The target was a ureidoglycolate hydrolase from the Terrabacteria group, or possibly one domain of that enzyme.

Target sequence: MKPVEITSINFQEFGILYNMTSPSKGTGWVNQSSGDGWEDTNTAIPVIDSLASLGYTFGSGVPFTAHEMERHMHTQEALFCQNEPIVFLVAPATNENAPNANEIVPVLLRPGQVAVLHRGVWHSSAHGLTKPAHYYWMALCYKNEPTEWQPISGGPIHVE

The starting design was a minibinder of 87 residues: SEDELYREMLRQLKSLDADAIAEAMDIIAEMGEDPENEFIKATNSDRVLDVLAMFRDAYEDGNENAIQTYAAYMYGEISFFLIQKNQ

Predicted starting complex, target first:
Amino acid sequence: MKPVEITSINFQEFGILYNMTSPSKGTGWVNQSSGDGWEDTNTAIPVIDSLASLGYTFGSGVPFTAHEMERHMHTQEALFCQNEPIVFLVAPATNENAPNANEIVPVLLRPGQVAVLHRGVWHSSAHGLTKPAHYYWMALCYKNEPTEWQPISGGPIHVE
Amino acid sequence: SEDELYREMLRQLKSLDADAIAEAMDIIAEMGEDPENEFIKATNSDRVLDVLAMFRDAYEDGNENAIQTYAAYMYGEISFFLIQKNQ
Repeated sequence: MKPVEITSINFQEFGILYNMTSPSKGTGWVNQSSGDGWEDTNTAIPVIDSLASLGYTFGSGVPFTAHEMERHMHTQEALFCQNEPIVFLVAPATNENAPNANEIVPVLLRPGQVAVLHRGVWHSSAHGLTKPAHYYWMALCYKNEPTEWQPISGGPIHVE
Repeated sequence: SEDELYREMLRQLKSLDADAIAEAMDIIAEMGEDPENEFIKATNSDRVLDVLAMFRDAYEDGNENAIQTYAAYMYGEISFFLIQKNQ
């Protein structure tokens, strides 16, 4: 599968997509304000509705093969890149215990974009578009996370 | 059925049609008037009511980005509720 621009799909079933650097071109609503020597943009809705950790993860590059995905039934997850655009898989939240390959979308998230995944949405780890890269995430983390990584039904998925 | 109602609301909330979204939001607002409503009891009801108010302002202003943001929020809440309900 080839990555698709996250702005090219109707993202509402997976989460809320914000464009923090070009808000008029995004799908998500942001508040903007400014003062002497600063300009500010913040999301109109809290991205995580509970106490959240901030994560920092190093991913390999494209191409990659995903054999499994995870979901978080207790938290949203916000994802955003450091500098390098990132690619990750999403699939809709369902009452099934595994993601289905026919519902998977490989999305490309660029600097300034923030994807906030709904609880229960299946996702992979993220990978740098042109090279291995770091990215950030926010979610509630706790010791007894009930969700494990699950094999992709009808997978694996190869992204190039 | 009740599940069919929620699935129709999800179809409306993920659309790009502000009037379809408004129909789903009206149903959610009616649910919010009943403290015994299963969805309202299962969600952060204060946040849902806040988002409904922000949606109404966005709809009156024709602010499509805000409409879609609030629709996406409600999609996530309804979708998660359905998953939990049908376990």

The site consisted mostly of target loops, including N10 to E13, S24 to W29, A44 to D49, A93 to N95 and H118 to G120, with a few strand residues such as I16. The binder laid its fifth helix across this surface, while its first helix met the target's N10, Q12 and E13. All structures and binding effects described here were computed, and none was measured. Each variant was compared with the template, the best design up to that point.

The first variant, Y70→F/S79→R, was predicted to bind much more tightly than the starting design. Both changes lay in helix 5. Phenylalanine rested against the target's I45 as tyrosine had, without a hydroxyl to accommodate beside that nonpolar side chain. S79 had only grazed the target's A93, whereas the longer arginine lay against it and hydrogen-bonded to its backbone. Elsewhere, the binder's L16 settled against target N10 and Q12, and its E64 paired with target K25. The gain could not be assigned to either change alone, and both entered the template.

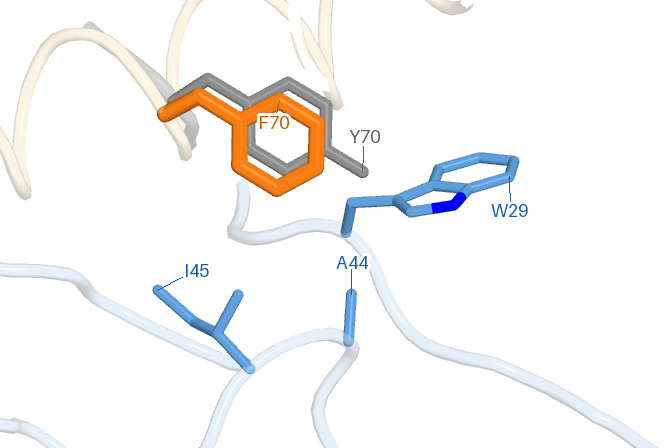
Y70→F beside target W29, A44 and I45, with the old side chain in gray, the new one in orange and target residues in blue. These views use one predicted model apiece and draw its polar contacts as dashes; the text goes by what most predictions agree on, which may be fewer bonds.

Q84→E, late in helix 5, ranked about level with the template and was not kept. Amide and acid alike only brushed the target's M73, so the added charge apparently had little to act on.

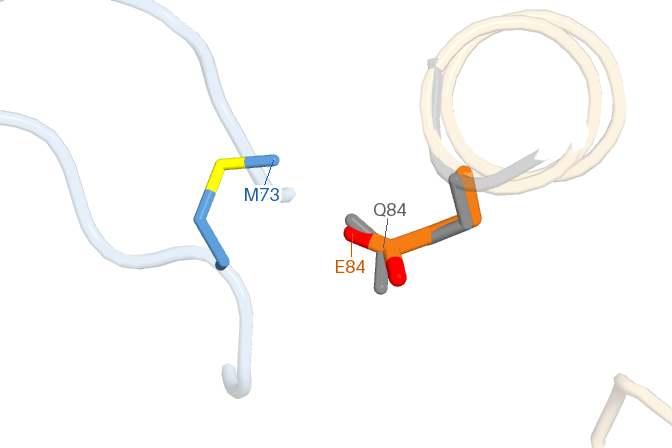
Q84→E with the target's M73.

Reversing a charge in helix 5 with E77→K brought a predicted loss. The glutamate had formed a salt bridge with the target's R119 while lying close to the like charge of its D49. Lysine inverted this arrangement, pairing with D49 and facing R119, and the binder's R47 lost its own salt bridge to D49. Pairing with R119 seemed the better use of this position, perhaps because D49 already had a partner.

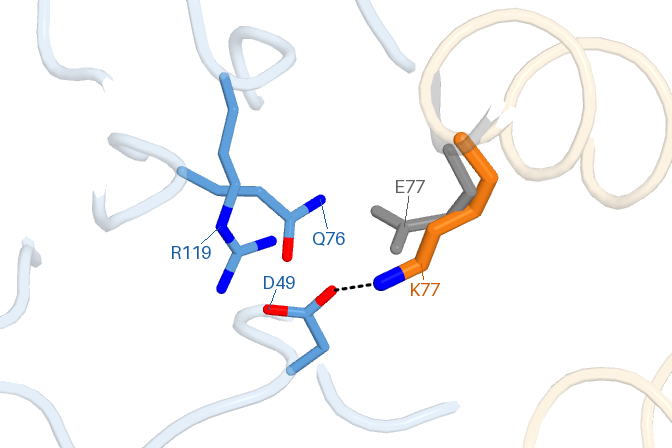
E77→K among target D49, Q76 and R119.

The variant N65→Y, near the start of helix 5, was predicted to bind more weakly. The asparagine had hydrogen-bonded to the target backbone at S24, G26 and T27. Tyrosine lay against S24, K25 and W29, but bonded only to the backbone of K25. A compact amide probably suited the exposed peptide groups of this loop better than a broad ring did.

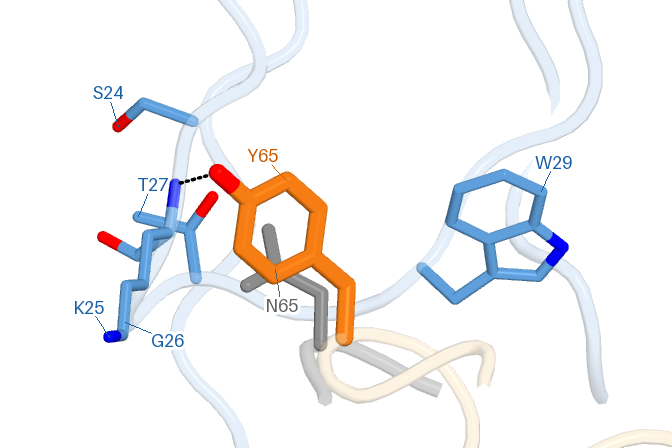
N65→Y with target S24, K25, G26, T27 and W29.

In helix 1, L13→I made no appreciable difference to the ranking, and leucine stayed. Both isomers lay at the very edge of contact with the target's Q12, which may explain why the position of the branch mattered little.

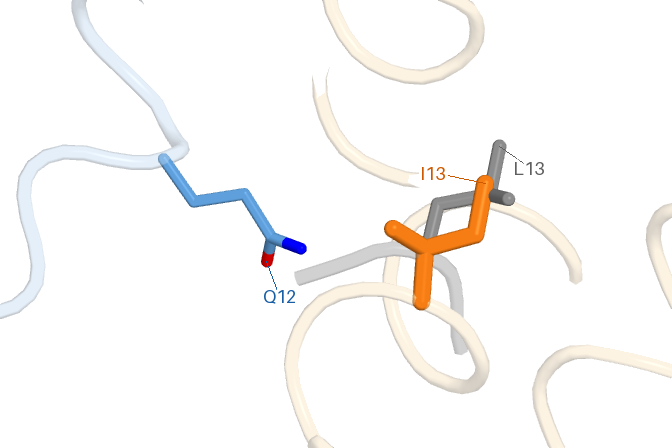
L13→I next to the target's Q12.

A72→D, in the middle of helix 5, was also predicted to bind about as well as the template. Alanine had nestled against target Q12 and I16 and made a backbone hydrogen bond with H118. Aspartate kept the packing and exchanged that bond for one to Q12, while the binder's K14 lost its links to target N10 and E13. Gains and losses appeared to cancel, and the alanine was retained.

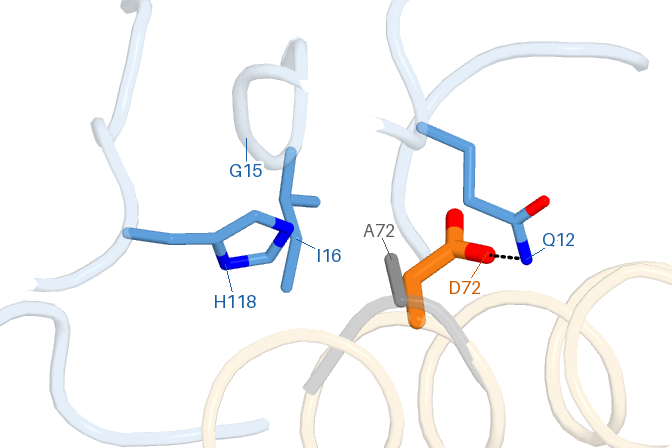
A72→D with target Q12, G15, I16 and H118.

A large predicted loss followed G76→P. The glycine had sat in helix 5, just within reach of the target's H118, and with proline there the binder could not be placed reliably on the target. Proline lacks the amide hydrogen that a helix needs, so it may have distorted the main binding helix or crowded the target.

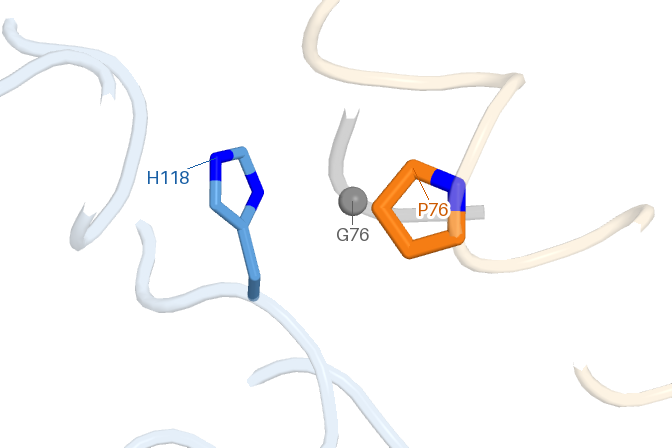
G76→P near the target's H118.

Shortening a helix 5 side chain with Q68→N gave a variant that ranked higher and became the template. Both residues made a backbone hydrogen bond with the target's Q12, and the only new contact lay far along the helix, between binder I83 and target M73. The contacts did not clearly account for the gain.

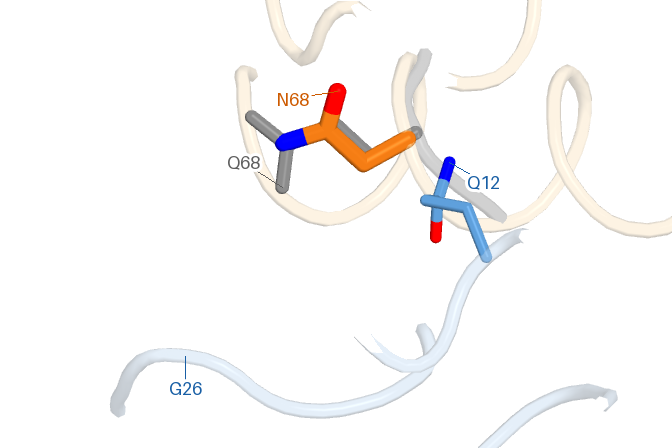
Q68→N with target Q12 and G26.

Y73→R was predicted to bind far more weakly. In helix 5, the tyrosine had covered target I45 and D49 and hydrogen-bonded to D49. Arginine made only a hydrogen bond to the backbone of target P46, with no salt bridge to the nearby acid. The binder's R47 and M54 also lost their packing against P46 and I45, respectively. The ring probably supplied a nonpolar face and a well-placed hydroxyl that a flexible cation could not replace.

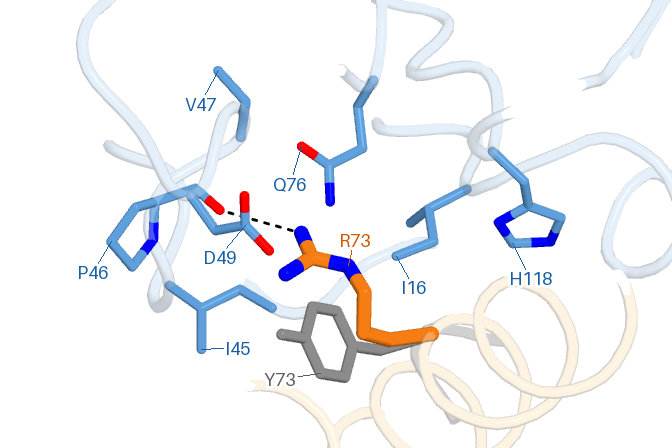
Y73→R among target I16, I45, P46, V47, D49, Q76 and H118.

K14→L, in helix 1, ranked lower than the template. Lysine had formed a salt bridge with the target's E13 and a backbone hydrogen bond with N10. Leucine lay against Q12 and E13 but made neither bond, and the binder's L13 and L16 lost their contacts too. This polar patch appeared to favor a complementary charge over nonpolar bulk.

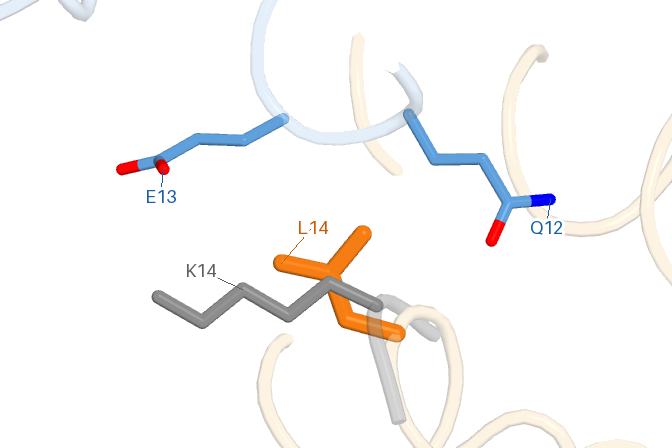
K14→L beside target Q12 and E13.

The change Y75→V produced a large predicted loss. Tyrosine had extended from helix 5 to lie against the target's E13, whereas valine scarcely reached Q12 and H118. A new salt bridge between binder R79 and E13 did not compensate. The lost surface, perhaps together with valine's poor helix propensity, was the likely cause.

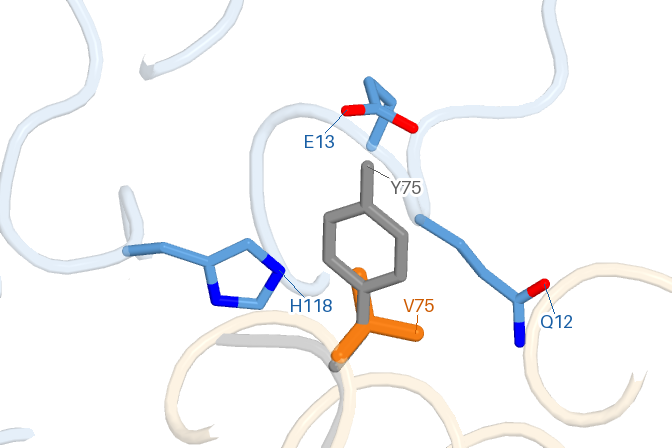
Y75→V with target Q12, E13 and H118.

F80→V, one turn and a little more along the same helix, was predicted to bind more tightly and was carried forward. Phenylalanine had touched both M73 and R119 of the target. Valine kept only R119, while the binder's I83 gained a contact with target N95. The smaller side chain may have let this end of the helix settle more comfortably against the loops.

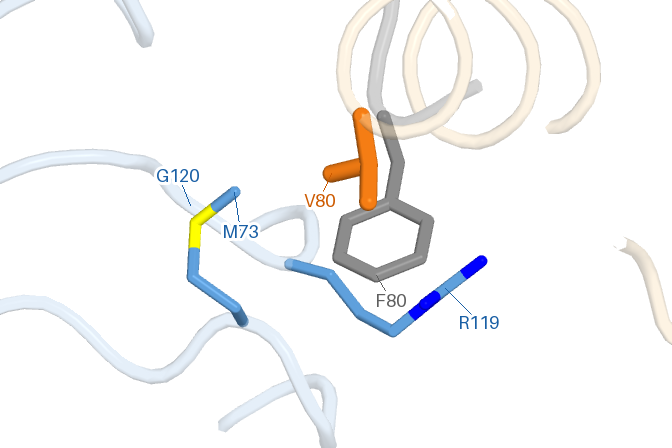
F80→V with target M73, R119 and G120.

In a binder loop, N44→R left the ranking essentially unchanged and was not adopted. Asparagine had been in marginal contact with the target's D49, and arginine hydrogen-bonded to its backbone without forming a salt bridge. An exposed bond that competes with water may be worth little.

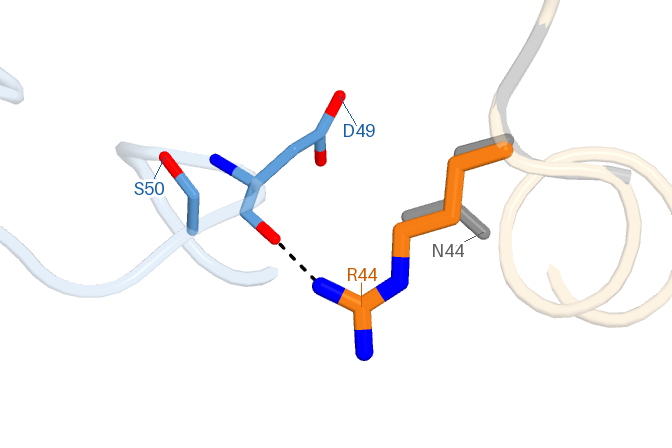
N44→R near target D49 and S50.

A72→R ranked far lower. Like the earlier aspartate, arginine kept alanine's packing against target Q12 and I16 and traded the H118 bond for one to Q12, so that trade alone could not explain the loss. Binder L13, K14 and L16 lost contacts with target N10 and Q12, although some of these had also gone with aspartate. Arginine's greater length or positive charge was presumably what the position could not accept.

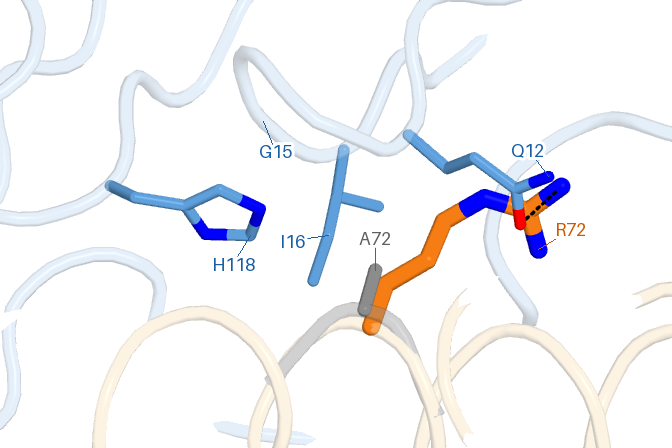
A72→R with target Q12, G15, I16 and H118.

The double change L16→A/A66→M was predicted to bind much more weakly. In the loop after helix 1, leucine had lain against target N10 and Q12, and alanine made no lasting contact. In helix 5, methionine touched the target's W29 as alanine had, while the neighboring N65 lost its hold on target S24 and K25. Lost packing at one position or crowding at the other could have been responsible, and the two were not separated.

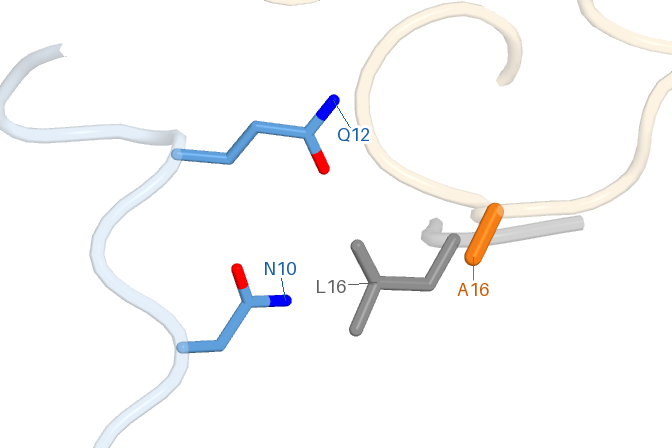
L16→A with target N10 and Q12.

The best design thus carried Q68→N/Y70→F/S79→R/F80→V. It ranked far higher than the starting design, and its interface was modelled with confidence.

Final sequence: SEDELYREMLRQLKSLDADAIAEAMDIIAEMGEDPENEFIKATNSDRVLDVLAMFRDAYEDGNENAINTFAAYMYGEIRVFLIQKNQ

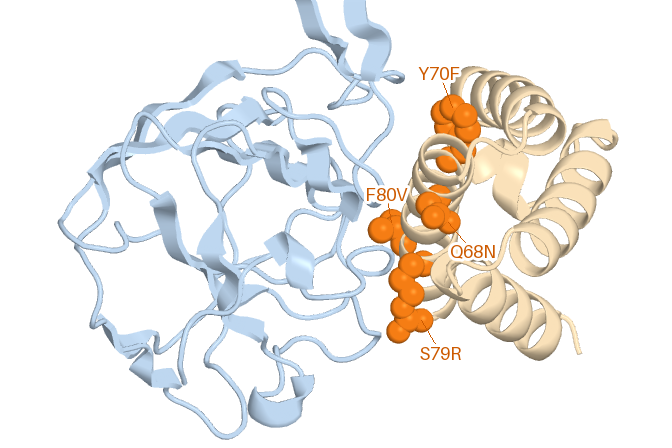
The whole final complex, with the target in pale blue, the binder in pale orange and the side chains that differ from the start as orange spheres.

For this target, the predictions favored an unbroken helix 5 spanning the loops, supported by the end of helix 1. Tyrosines at binder positions 73 and 75 were preferred, the first against target I45 and D49 and the second against E13. So were asparagine at 65 for the backbone of the S24 to T27 loop, an acid at 77 for R119, and lysine at 14 for E13. Smaller side chains did better at 68 and 80, and position 72 accepted alanine or aspartate. F70 against target I45 and R79 against A93 were supported only as a pair, as was keeping L16 and A66.

The predictions argued most strongly against proline at 76, arginine at 72 or 73, valine at 75 and the combination L16→A/A66→M, and also against tyrosine at 65, lysine at 77 and leucine at 14. The changes tried at the peripheral positions 13, 44 and 84 made little predicted difference.